# A nanobody against hypoxic response protein 1

Target, hypoxic response protein 1 from Myxococcota: MKRNVGAVCIREVTFGYAKEPILEIAKRMRENHVGAVVLVREDDGERYPVGIVTDRDIVVGAVASAPDELGSLVADDLVIRDLVSVHEDDSIDDALEVMRKYGVRRVPVVGDEGELVGILAVDDLVELFADRLAELAVLFSREQRIEREARP

Starting nanobody: QVQLQESGGGLVQAGGSLRLSCAASGTTIDIYSMGWYRQAPGKEREFVAAIYDDGDTYYADSVKGRFTISRDNAKNTVYLQMNSLKPEDTAVYYCAVFVRQRVGLRAEIYWGQGTQVTVSS

The site combined a charged helical face of the target (L23, E24, K27, R28, E31, N32) with nearby loops bearing E12, F15, Y17, E20 and P21. The nanobody met it with all three complementarity-determining regions (CDRs) and part of its framework. Numbering is sequential along each chain, with no antibody scheme applied. All structures and binding outcomes here were computed, not measured.

## 1. S33D/R100E

Binder S33, in CDR1, grazed target E24, while R100, in CDR3, formed a salt bridge with target E31. The mutant was predicted to impair binding severely and was dropped. It had no reliable placement on the target, plausibly because both new carboxylates would face glutamates.

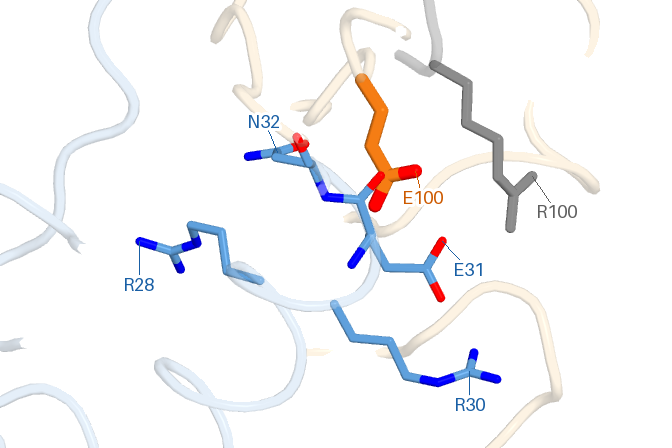
R100E overlaid on the earlier pose near target R28, R30, E31 and N32, with the old side chain gray, the new one orange and target residues blue. Dashes in these pictures mark polar contacts in a single prediction; the discussion ignores those that don't recur across predictions.

## 2. Y32S/Y52D/L105V

Binder Y32 (CDR1) lay against target E31 and hydrogen-bonded to N32. Binder Y52 (CDR2) covered target E24 and K27, hydrogen-bonding to the former, while L105 (CDR3) had no lasting partner. Computed to be highly unfavorable, the set was discarded. Its pose was uncertain; losing two rings probably left the helix poorly covered.

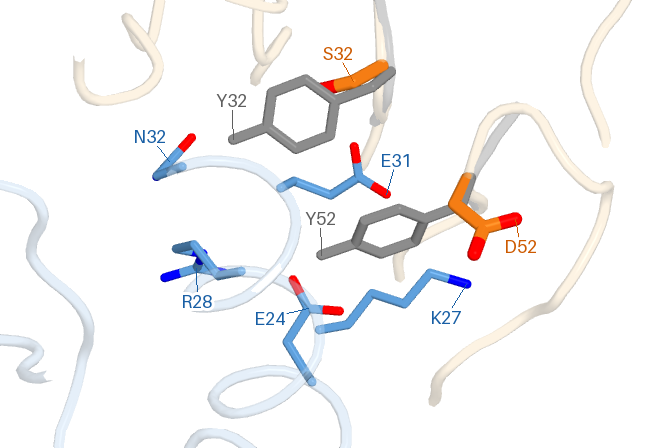
Y52D and Y32S overlaid on the earlier pose by target E24, K27, R28, E31 and N32.

## 3. S33R/R106H

Binder S33 lay at the fringe of target E24, and R106 (CDR3) rested on target E12. A much weaker binder was expected, and neither edit was kept. No dependable complex emerged. Arginine might complement E24 in charge yet be too large for a serine's space.

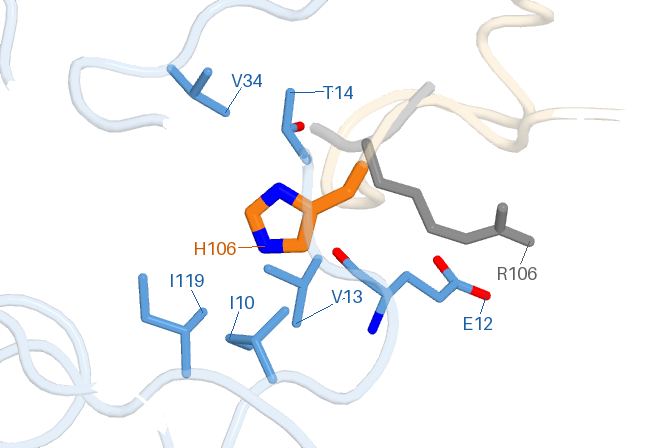
R106H overlaid on the earlier pose near target I10, E12, T14 and V34.

## 4. Y32R/Y58H/R106Y

Binder Y32 engaged target E31 and N32, Y58 (CDR2) leaned on target L23 and E24, and R106 met target E12. Binding was predicted to suffer greatly, so the starting design remained. The pose was unresolved, and any of the three altered contacts could have been responsible.

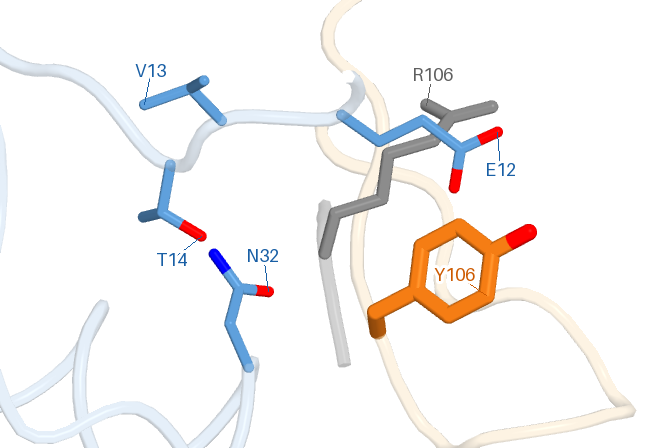
R106Y overlaid on the earlier pose beside target E12, V13, T14 and N32.

## 5. D54E/F98L

Binder D54 (CDR2) paired with target K27, and the ring of F98 (CDR3) lay against target R28. Though conservative, the edits were computed to be very unfavorable and were abandoned. No trustworthy pose was found. Leucine lacks a flat face for arginine, and glutamate may overreach the lysine.

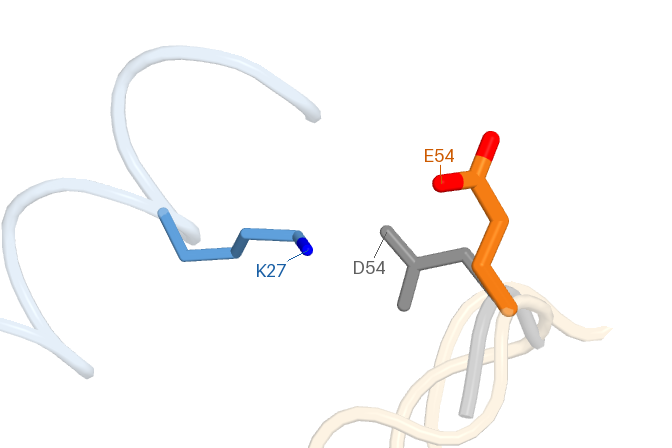
D54E overlaid on the earlier pose next to target K27.

## 6. Y32F/I109T

Binder Y32 hydrogen-bonded to target N32, and I109 (CDR3) touched target F15. The mutant was expected to be a weaker binder and was set aside. Its placement was doubtful, perhaps reflecting the missing hydroxyl or the shorter side chain beside F15.

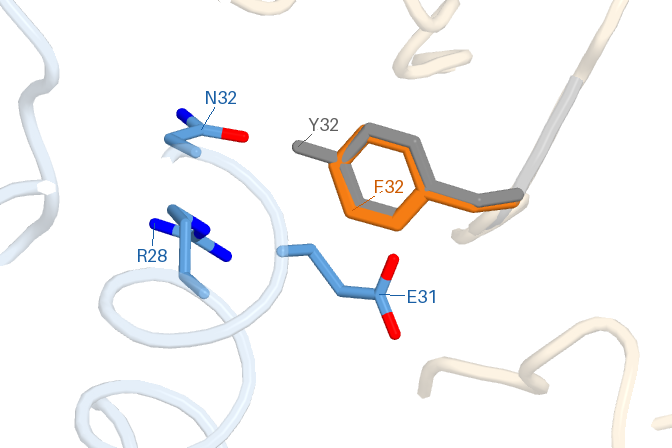
Y32F with target R28, E31 and N32.

## 7. Y52H/L105Y

Binder Y52 spanned target E24 and K27, whereas L105 made no consistent contact. The pair was predicted to impair binding sharply and was not retained. The complex was poorly defined; histidine's smaller, more polar ring may cover those side chains less well.

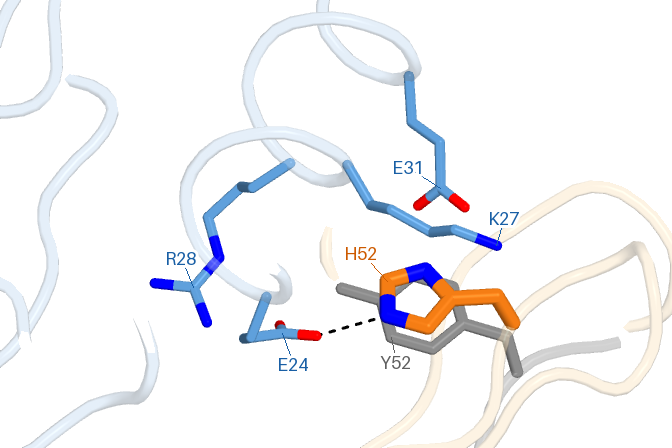
Y52H with target E24, K27, R28 and E31.

## 8. Y58F/A107G

Binder Y58 rested on target L23 and E24, and A107 (CDR3) brushed target N32. This mutant was predicted to improve binding and became the best design so far. F58 kept both contacts and added target K27, while G107 remained marginal. A nonpolar ring may suit the leucine and the lysine's hydrocarbon stem, although glycine's flexibility could also have helped.

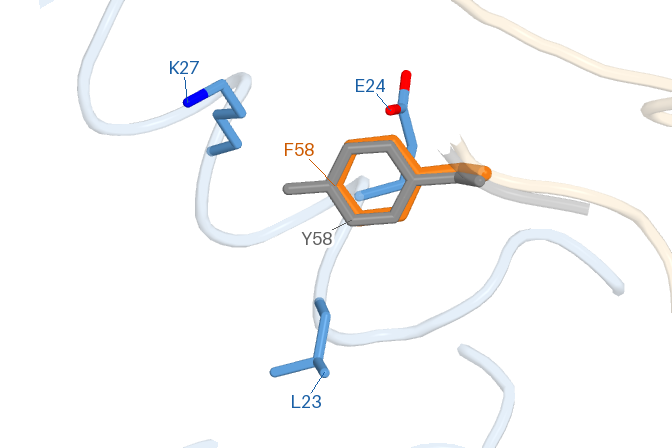
Y58F with target L23, E24 and K27.

## 9. A50N/Y52H/I109W

Binder A50 (CDR2) just reached target E24, which Y52 also engaged, and I109 adjoined target F15. The combination was computed to be strongly unfavorable and was dropped. No convincing pose formed. Histidine 52 again accompanied a predicted loss, but crowding at 50 or 109 was also possible.

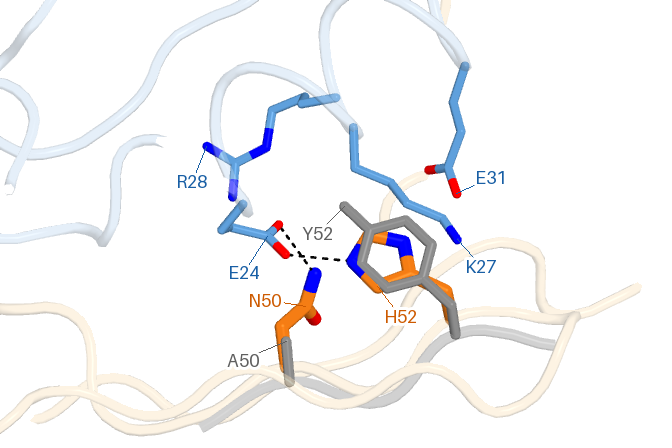
Y52H and A50N with target E24, K27, R28 and E31.

## 10. Y52F/Q101R/I109Q

Binder Y52 hydrogen-bonded to target E24, Q101 (CDR3) skimmed target N32, and I109 lay against target F15. A stronger binder was expected, and all three edits were carried forward.

F52 still covered target E24 and K27, suggesting that the ring mattered more than its hydroxyl. Q109 kept the F15 contact and added a hydrogen bond to that residue's backbone, while R101 lightly touched target E12. Binder E108 gained a hydrogen bond to target T14, and framework R45 lost its salt bridge to target E42. No single edit could be credited.

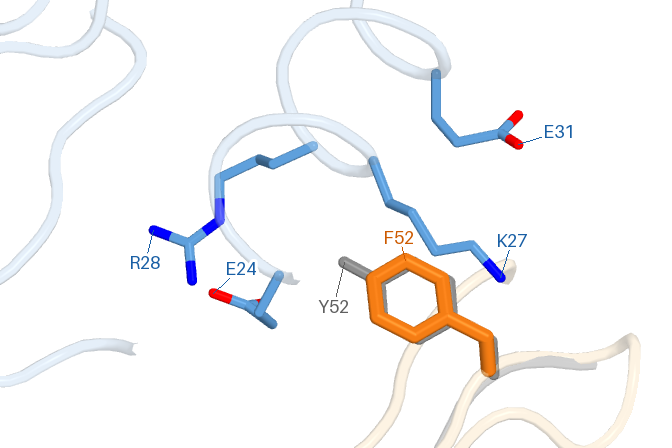
Y52F with target E24, K27, R28 and E31.

## 11. F52Y/F98E

Binder F52 covered target E24 and K27, and F98 met target R28. Binding was predicted to deteriorate greatly, leaving the best design so far unchanged. The pose was indeterminate. Since tyrosine 52 had been tolerated earlier, losing ring 98 was the likelier cause, despite glutamate's complementary charge.

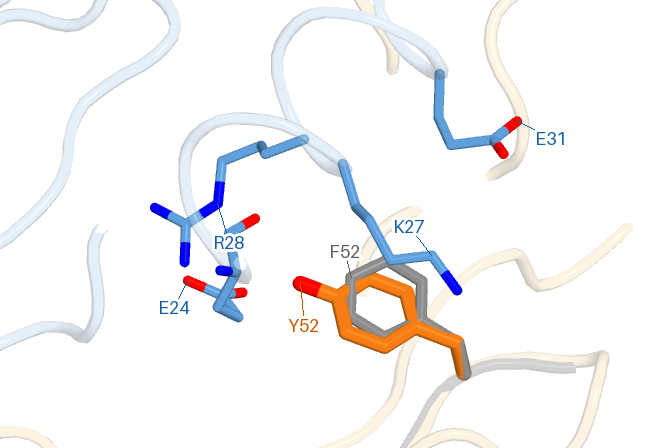
F52Y overlaid on the earlier pose by target E24, K27, R28 and E31.

## 12. R101K/E108K

Binder R101 grazed target E12, while E108 (CDR3) hydrogen-bonded to target T14 and N32. The lysines were computed to be highly unfavorable and were discarded. No reliable arrangement appeared, possibly because lysine cannot accept hydrogen bonds as E108 could.

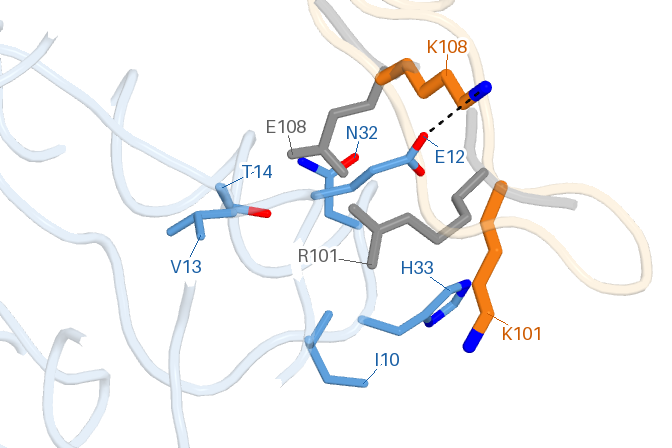
E108K and R101K near target E12, T14, N32 and H33.

## 13. D54H/R101V

Binder D54 formed a salt bridge with target K27, and R101 bordered target E12. Expected to be a far weaker binder, the mutant was not kept. Its position was uncertain; both edits removed a charge complementary to the nearby target residue, a plausible cost.

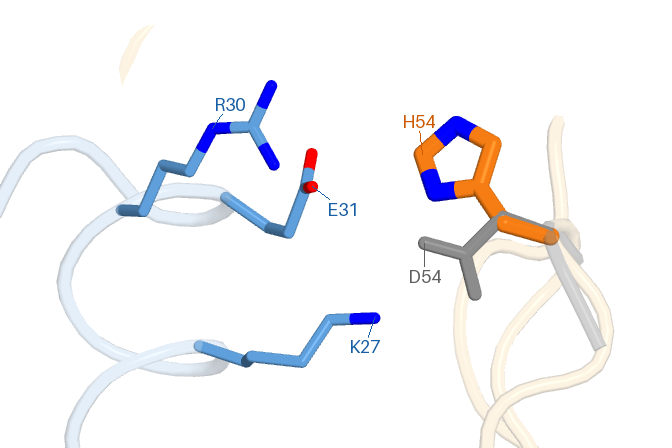
D54H overlaid on the earlier pose near target K27, R30 and E31.

## 14. F98A/R100Q

Binder F98 and R100 engaged target R28 and E31, respectively. Their replacement was predicted to impair binding heavily and was abandoned. No credible pose remained, probably because neighboring contacts on the helix were removed together.

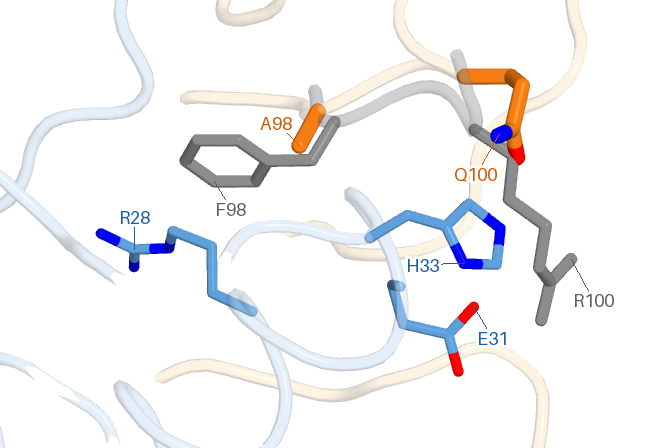
R100Q and F98A with target R28, E31 and H33.

## 15. A50I/D54Y/R101K

Binder A50 and R101 lightly touched target E24 and E12, respectively, while D54 paired with target K27. The set was computed to be very unfavorable and was dropped. The complex was unresolved. With glutamate, histidine and tyrosine all accompanying predicted losses, position 54 appeared to prefer a short acid.

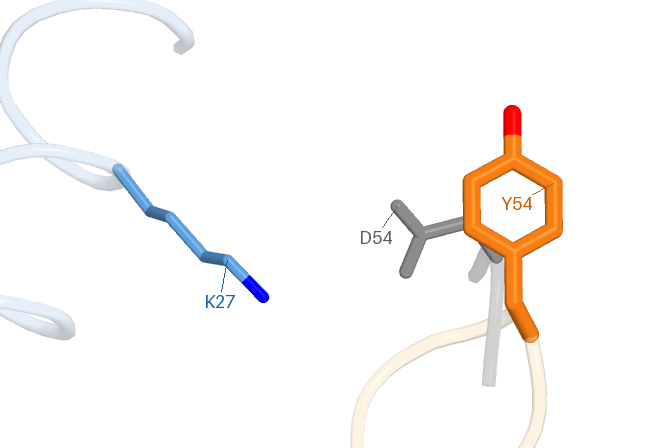
D54Y with target K27.

## 16. D53W/F58Y/Q109T

Binder D53 (CDR2) had no persistent partner, F58 lay along target L23, E24 and K27, and Q109 bonded to the backbone of target F15. A much weaker binder was expected, so none of the edits was adopted. The pose was doubtful. Threonine was probably too short for the backbone bond, and tryptophan may have disturbed CDR2.

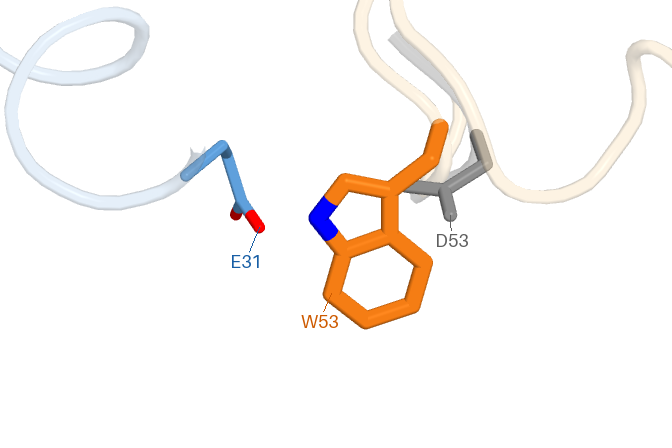
D53W overlaid on the earlier pose near target E31.

## 17. Y59L/R100N

Binder Y59 (CDR2) brushed target P21, and R100 paired with target E31. The edits were predicted to impair binding and were set aside. L59 still brushed P21, but N100 only grazed target E31 and H33, and binder E108 lost its bond to target T14. The missing salt bridge was the likeliest explanation.

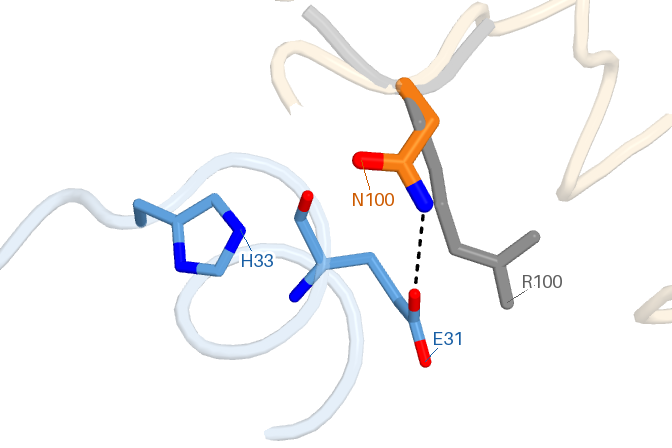
R100N with target E31 and H33.

## 18. T28I/L105N

Neither binder T28 (CDR1) nor L105 touched the target consistently. The pair was computed to be favorable and was kept. N105 settled against target H33, I28 stayed out of the interface, and framework Y37 lost a hydrogen bond to target R28. A small polar amide may suit the histidine better than leucine, valine or tyrosine, though it was never tried alone.

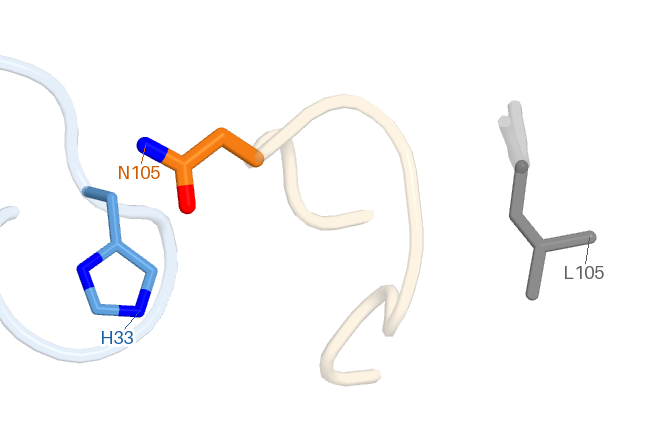
L105N beside target H33, with the old binder overlaid on the new pose.

## The resulting design

The best design overall carried T28I/Y52F/Y58F/Q101R/L105N/A107G/I109Q: QVQLQESGGGLVQAGGSLRLSCAASGTIIDIYSMGWYRQAPGKEREFVAAIFDDGDTFYADSVKGRFTISRDNAKNTVYLQMNSLKPEDTAVYYCAVFVRRRVGNRGEQYWGQGTQVTVSS

It was expected to be a much stronger binder than the start, and its interface was modelled with confidence. Binder R101 formed a salt bridge with target E12, Q109 also hydrogen-bonded to target R28, and the bridge from R45 to target E42 was present again. Binder E108 sat near the like charge of target E12, a possible liability.

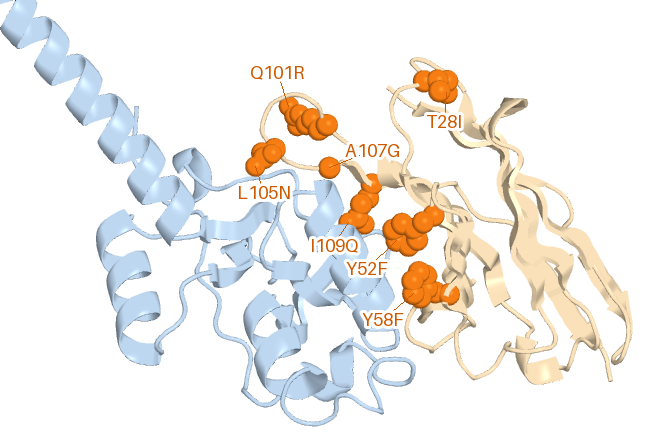
The final complex, with the target pale blue, the binder pale orange and side chains differing from the start as orange spheres.

## What the target wants

The predictions favored aromatic rings along the target helix: binder Y32 at E31 and N32, F52 and F58 across L23, E24 and K27, and F98 on R28. They favored complementary charges around these, with binder D54 and D56 at target K27, R100 at E31 and R101 at E12. Amides suited the target loops, with binder Q109 reaching the backbone of F15 and N105 meeting H33. Framework Y37, R45, F47 and W111, never varied, covered the target patch around Y17, E20, P21 and E42.

The predictions argued against removing the rings, replacing D54 or R100, reversing the charge of E108, or enlarging binder positions 33 and 50. Because every mutant combined edits, these preferences remain inferences.